Mutations in a nanobody designed against a bacterial SCP-2 sterol transfer family protein

The target was a bacterial SCP-2 sterol transfer family protein, with the sequence: MSLKLFSEPWIKKLQQLWNEDPKMLKNLQKIDFYSYIGYGLKGEEHPRAFIYVDNGKVVEASEWDGEALNWDLRADRGSWENWLKEGFGLAHLGKAVTTGELVFVSGDYRQMVRNVRLSLPFLRHFELMAKIKTDYNV

The starting nanobody, numbered sequentially along the chain, was: EVQLVESGGGLVQAGGSLRLSCAASGSIFRLIAPRWYRQAPGKQRELVASISSRDKTNYVDSVKGRFTISRDNAENTLYLQMNSLKPEDTAVYYCWDLDPRNVLLKYWGQGTQVTVSS

Backbone model:
Amino acid sequence: MSLKLFSEPWIKKLQQLWNEDPKMLKNLQKIDFYSYIGYGLKGEEHPRAFIYVDNGKVVEASEWDGEALNWDLRADRGSWENWLKEGFGLAHLGKAVTTGELVFVSGDYRQMVRNVRLSLPFLRHFELMAKIKTDYNV
Amino acid sequence: EVQLVESGGGLVQAGGSLRLSCAASGSIFRLIAPRWYRQAPGKQRELVASISSRDKTNYVDSVKGRFTISRDNAENTLYLQMNSLKPEDTAVYYCWDLDPRNVLLKYWGQGTQVTVSS
């Protein structure tokens, strides 16, 4: 059964896949990574879902309900679908953030793209999202 | 720029109470995932309590039932109510939180001394 993109079940599935991925956990723990990260669509006032990462592990994942966020990531529905179905590599990331296809409503994409210790885990969590059977009609 | 300022420390006899405050400042600042740490003389800094954006609390075992972490989002202030204090609670207490924009940055307060005499 497919899960609607950024729904509560969808973001909890991401939490599960993330926390089961030893490489993701190890790499983020090396940089002591803590963040609230929100996800949603361009043109909407609020993100739809968030995760809280505590020293590399997702300890909270839910629909957004007023949480303060370090990063608030938005793209069009079609962009999310294309990236998760077709793949999203380092060159795609660079282009997407500089052209505005991927928007940081909050947060600073330059910090992420300039530091492979952030950009590689960033790409990997898109790979984890791609493992979720997703309904993009949202 | 984000700043965290602790207050409320002092000298107290065992069995007493203190309430620590940590005021966060900055024009756009809000508490993200604030925590209290403490560092006793000659020991490593340790996590004491944390509170999530959804008010889920966690405590180190040695303070459970005695300490209560809370926050006031309207005033951007974090609190630690410390009851039934023991000499072992003597330490410098630090407030900590994430930078709102830069995920590699975390902020520490300057600390407030808590001394519990027997």

All structures and effects on binding described here were predicted by computation, and none was measured at the bench.

The first step introduced R54K/L98R. In the nanobody, Arg54 of CDR2 formed a salt bridge with target Glu67, and Leu98 of CDR3 lay against target Tyr34. The variant ranked lower, and the starting design remained the parent sequence. No reliable binding arrangement was predicted. Lysine keeps the charge of arginine but offers fewer hydrogen bonds, while arginine at 98 puts a charge in place of a nonpolar contact; either could have been responsible.

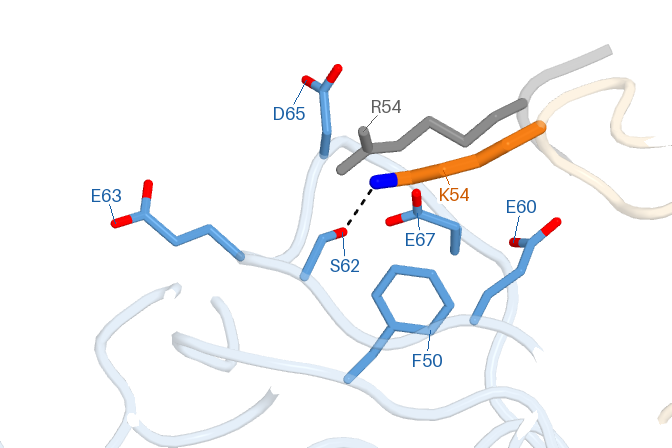
R54K near target Phe50, Glu60, Ser62 and Glu67, with the old side chain in gray, the new one in orange and target residues in blue. Only one of the repeated predictions is pictured each time, with dashes for its possible hydrogen bonds; the text follows the consensus of the predictions, so the two can differ.

The next step was I32R/S52T. Ile32 of CDR1 rested on target Tyr36 and Ala68, whereas Ser52 of CDR2 only grazed Tyr36. The modelled interface improved greatly, and the variant became the parent sequence. Arg32 kept both contacts and added a hydrogen bond to the backbone of target Leu69. Thr52 packed against target Tyr52 and Glu60 and hydrogen-bonded to the latter. Nearby, binder Arg30 bonded to the backbone of target Gly66, and Arg54 reached target Phe50 and Glu60. Both new side chains combine packing with hydrogen bonding, which probably suited this aromatic and acidic surface, although their contributions could not be separated.

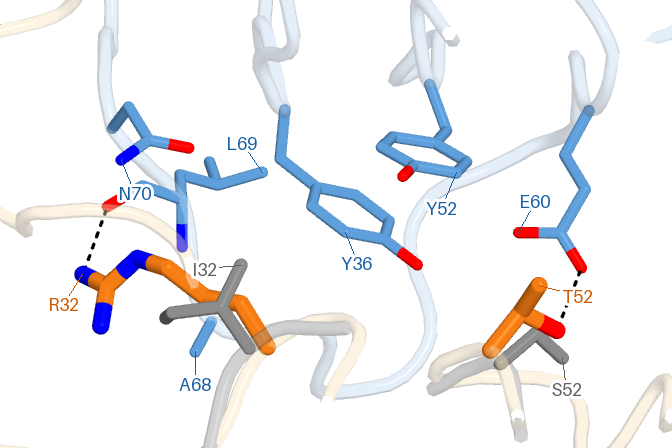
I32R/S52T with target Tyr36, Tyr52, Glu60, Ala68 and Leu69.

W96L replaced a CDR3 tryptophan that packed against target Tyr34. The predicted effect was strongly negative, and the parent sequence was kept. The variant could not be placed on the target with confidence. Leucine is also hydrophobic, so the loss suggested a need for the size or flat face of the indole ring, either against the tyrosine or in support of the loop.

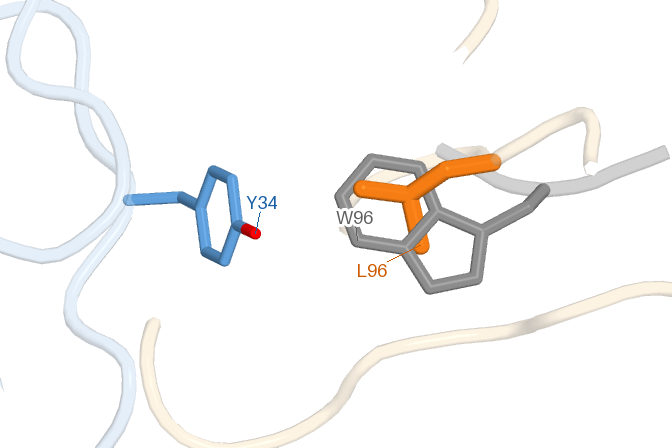
W96L beside target Tyr34.

R32E reversed the charge of the binder residue that lay on target Tyr36 and Ala68 and bonded to the Leu69 backbone. This mutation was expected to hurt considerably and was dropped. The prediction gave no dependable complex. Glutamate cannot donate a hydrogen bond to a backbone carbonyl, and its charge may have been repelled by target Asp65 and Glu67 in the same loop.

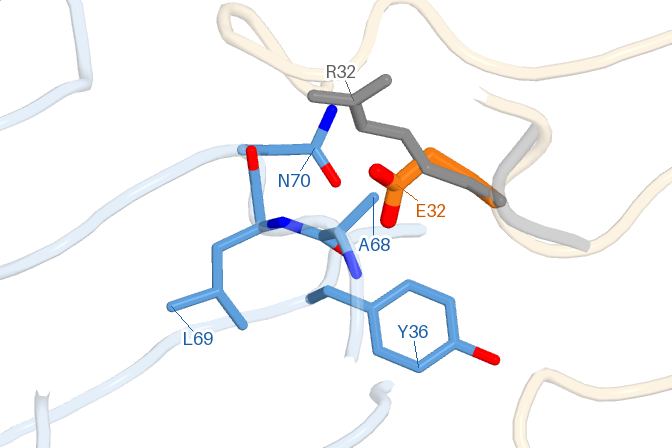
R32E, superposed on the parent complex, with target Tyr36, Ala68, Leu69 and Asn70.

R54Y/D99E altered two loops. By this stage binder Arg54 packed against target Phe50, Glu60 and Glu67, hydrogen-bonded to Ser62 and the Glu63 backbone, and kept its salt bridge to Glu67. Asp99 of CDR3 bonded through its backbone to target Asn70. The pair ranked far lower and was not retained. Its position on the target was uncertain. Tyrosine could hardly reproduce the arginine's charged network, making it the likelier cause, though the longer acid at 99 may have contributed.

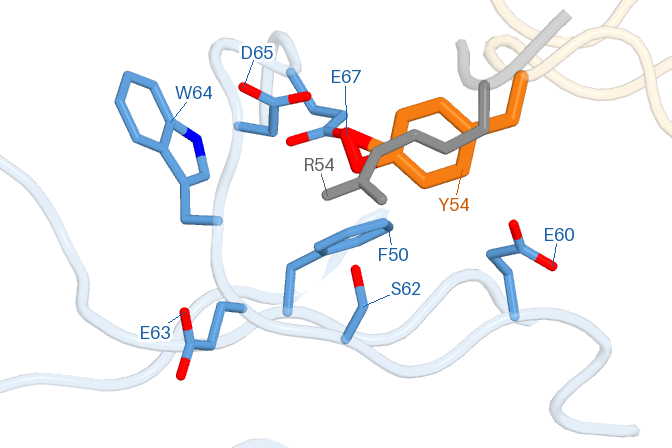
R54Y among target Phe50, Glu60, Ser62, Glu63 and Glu67.

In R101L/V103E, both mutations fell in CDR3. Arg101 made only marginal contact with target Gln111, while Val103 sat against target Phe33, Trp71 and Leu118 and formed a backbone hydrogen bond to Gln111. The modelled interface deteriorated sharply, so the parent sequence stood. No convincing complex emerged. Burying a carboxylate among three hydrophobic side chains would be costly and offered a plausible explanation, but the loss of Arg101 was not tested alone.

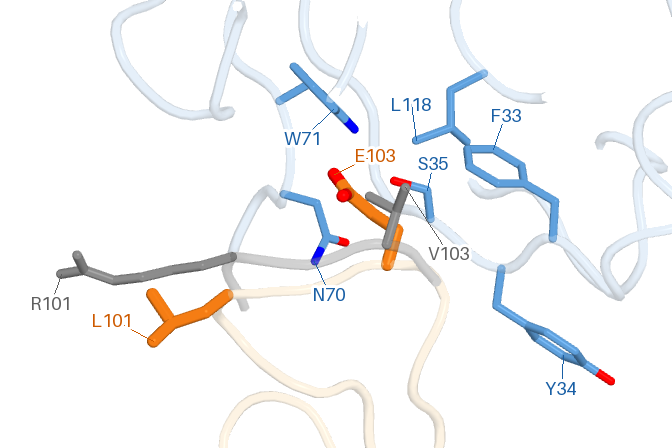
R101L/V103E with target Phe33, Asn70, Trp71 and Leu118.

The following step, L31T/N102D, concerned two lightly engaged binder residues: Leu31 of CDR1 brushed target Ala68, and Asn102 of CDR3 brushed target Gln111. The predicted effect was large and negative, and neither mutation was carried forward. The model no longer settled on a trustworthy binding mode. Such faint contacts did not explain the result; altered loop shape or the added negative charge were possibilities.

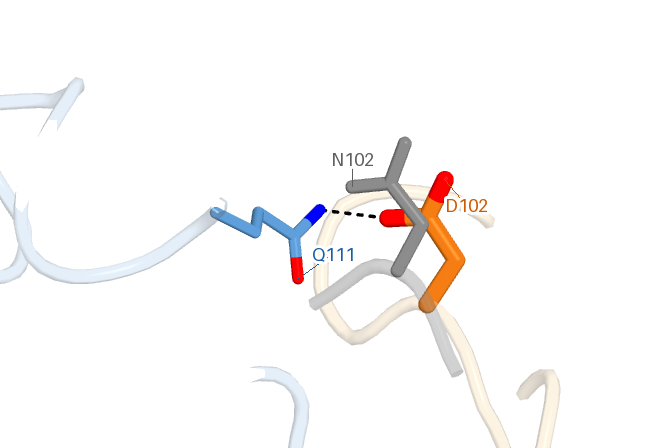
N102D beside target Gln111.

R32E/D99F combined the charge reversal at binder Arg32, the partner of target Tyr36, Ala68 and Leu69, with an aromatic replacement for Asp99, whose backbone bonded to target Asn70. This variant ranked far below the parent sequence and was discarded, again without a credible placement. Since R32E alone had been enough for such a loss, the step said little about phenylalanine at 99.

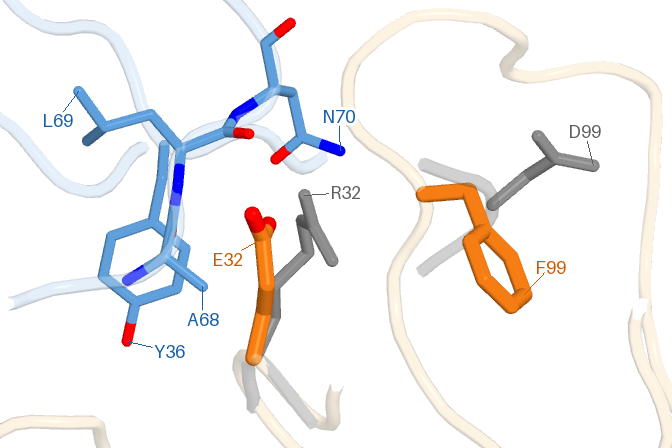
R32E/D99F, overlaid on the parent complex, with target Tyr36, Ala68, Leu69 and Asn70.

L98I exchanged binder Leu98, then in contact with target Tyr34 and Tyr36, for its isomer. The mutation was expected to help and entered the parent sequence. Ile98 stayed on Tyr34 and traded Tyr36 for target Tyr52, while binder Val103 lost its backbone hydrogen bond to target Gln111. These changes did not clearly account for the gain. Branching closer to the backbone may have fitted the tyrosines better or steadied CDR3.

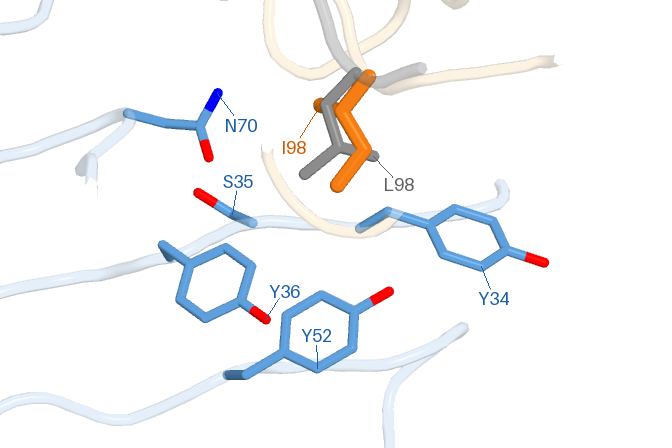
L98I with target Tyr34, Tyr36, Tyr52 and Asn70.

R32H/S53L changed two binder residues that shared target Tyr36. Arg32 also contacted target Ala68 and the Leu69 backbone; Ser53 of CDR2 hydrogen-bonded to Tyr36 through both backbone and side-chain interactions and packed against it and Glu67. The variant ranked much lower, leaving the parent sequence unchanged. Its docking was unresolved. Histidine lacks the reach of arginine, and leucine adds bulk while removing a hydroxyl, so either could have disturbed this closely bonded patch.

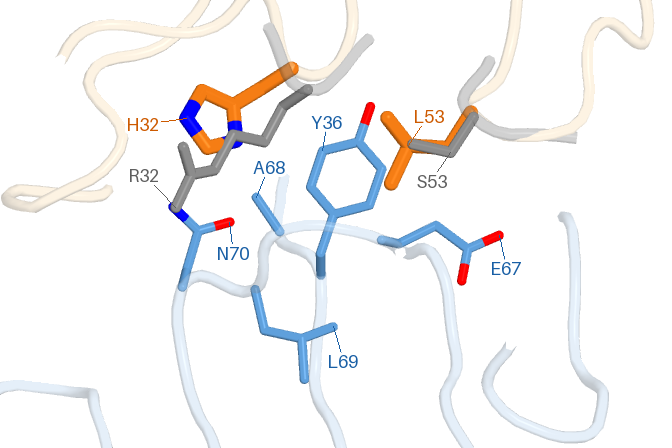
R32H/S53L with target Tyr36, Glu67, Ala68 and Leu69.

Next came R35T/D99N. Binder Arg35 of CDR1 lay along target Tyr34 and formed a salt bridge with target Asp54, and Asp99 still made its backbone bond to target Asn70. Together the mutations were expected to hurt badly, and they were set aside. No well-defined complex was obtained. Short, uncharged threonine cannot form the salt bridge, which seemed a more probable cause than asparagine at 99, although neither was isolated.

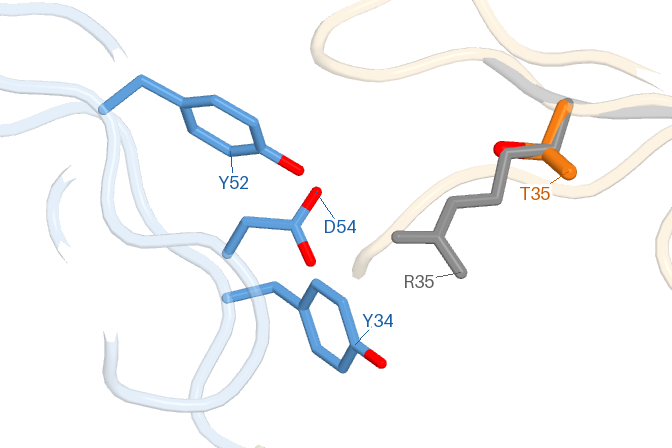
R35T, superposed on the parent complex, with target Tyr34, Tyr52 and Asp54.

K106M removed the charge from a CDR3 lysine that packed against target Tyr34 and hydrogen-bonded to the backbone of target Asp32. The modelled interface deteriorated markedly, and the lysine was kept. Met106 made no consistent contact with the target. Methionine is similarly long and flexible, so the missing amino group had probably anchored the side chain beside the acidic Asp32.

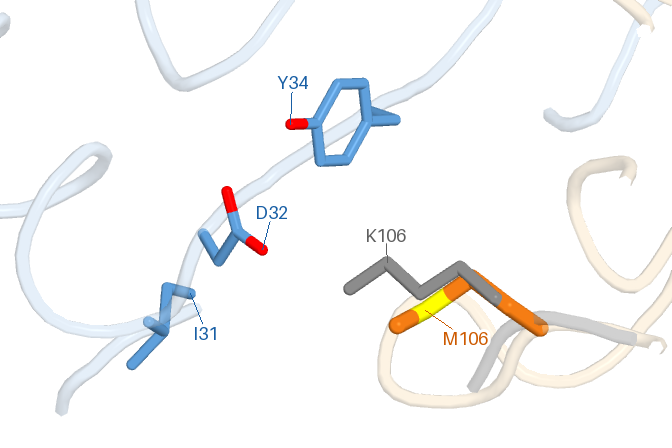
K106M with target Ile31, Asp32 and Tyr34.

D99A shortened binder Asp99, whose link to target Asn70 ran through its backbone. The predicted effect was positive, and this variant became the parent sequence. Ala99 preserved that bond, binder Pro100 gained a backbone bond to Asn70, and Val103 recovered its bond to target Gln111, although Ile98 lost contact with target Tyr52. A small, neutral side chain may have let the loop seat its backbone more favorably. The larger replacements tried here had all accompanied other mutations and could not test this idea.

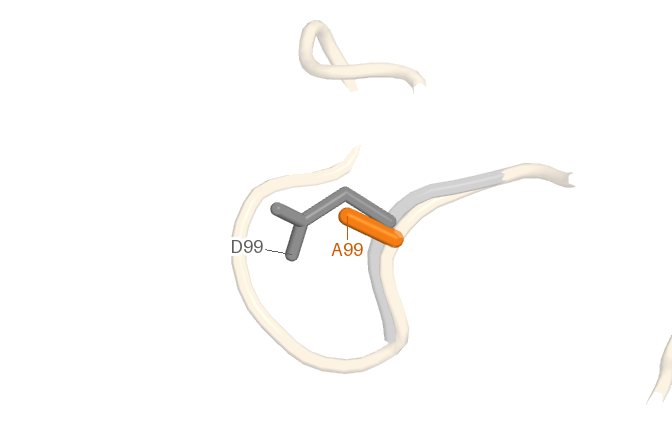
D99A, with no target residue close enough to be drawn.

D55N/L104F paired a mutation at Asp55 of CDR2, which scarcely met target Glu60, with one at Leu104 of CDR3, which packed against target Ile31 and Leu118. The variant ranked about level with the parent sequence and did not replace it. Asn55 remained peripheral, while Phe104 kept both contacts and extended to target Gln111 and Asn115. There appeared to be room for a larger hydrophobic group, but the extra contacts brought no evident net benefit.

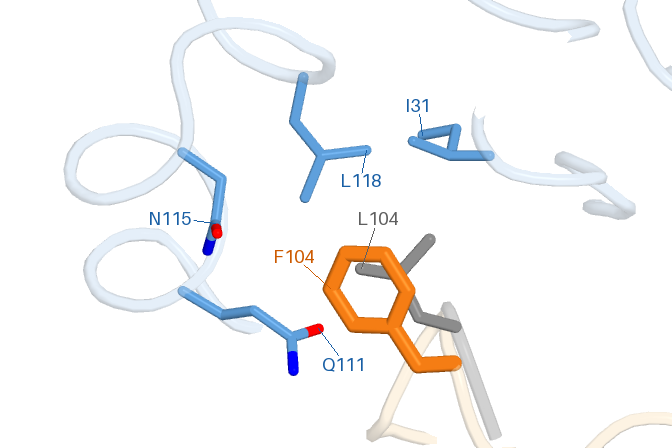
L104F with target Ile31, Gln111, Asn115 and Leu118.

P100I/V103R altered binder Pro100, now bonded through its backbone to target Asn70, and Val103, which lay against target Phe33, Trp71 and Leu118 and bonded to Gln111. The predicted effect was severely negative, and the mutations were rejected. The variant had no reliable bound arrangement. Arginine, like glutamate earlier, probably suited the hydrophobic site poorly, but losing the rigidity of proline could also have unsettled the loop.

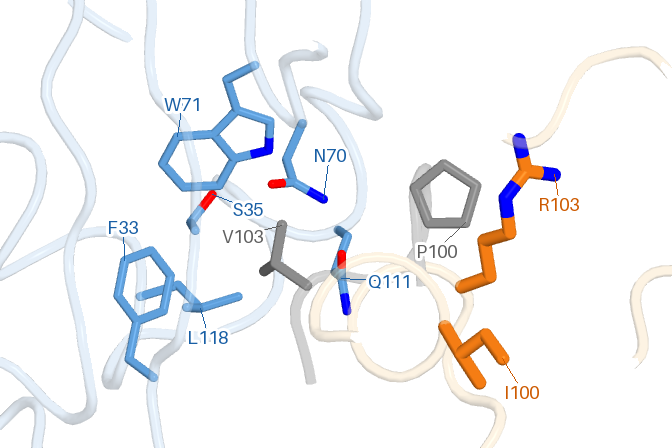
P100I/V103R, overlaid on the parent complex, with target Phe33, Asn70, Trp71, Gln111 and Leu118.

The best design overall carried I32R/S52T/L98I/D99A, ranked far higher than the starting nanobody and had a confidently predicted interface. Its sequence was: EVQLVESGGGLVQAGGSLRLSCAASGSIFRLRAPRWYRQAPGKQRELVASITSRDKTNYVDSVKGRFTISRDNAENTLYLQMNSLKPEDTAVYYCWDIAPRNVLLKYWGQGTQVTVSS

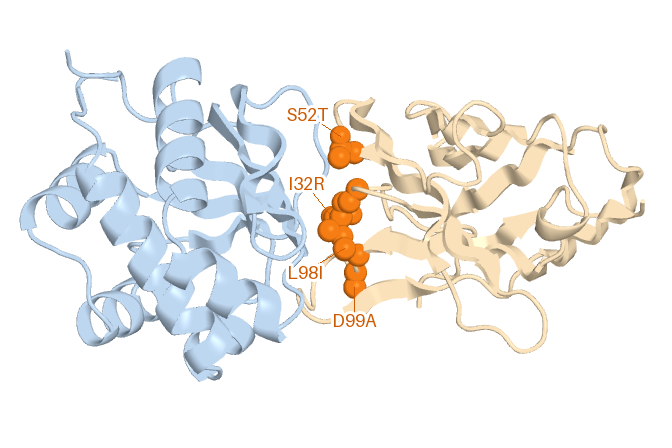
The final complex, with the target in pale blue, the nanobody in pale orange and side chains that differ from the start as orange spheres.

Taken together, the predictions favored a binder that covered the target's tyrosines and met the surrounding acidic residues with positive charges. Binder Trp96 and Ile98 supplied a large aromatic and a branched aliphatic group against target Tyr34, also contacted by Arg35 and Lys106, which reached target Asp54 and Asp32, respectively. Binder Arg32 and Ser53 held target Tyr36, while Thr52 and Arg54 bonded across the stretch from target Glu60 to Glu67. In CDR3, the predictions favored alanine at 99, with Pro100 beside it, for backbone bonding to target Asn70, and nonpolar residues at 103 and 104 against target Ile31, Phe33, Trp71 and Leu118.

The clearest changes to avoid, each tested alone, were an acid at binder position 32, leucine in place of Trp96 and methionine in place of Lys106. Paired mutations argued more tentatively against replacing Arg35 or Arg54, placing a bulky residue at 53, or putting a charge of either sign at 103.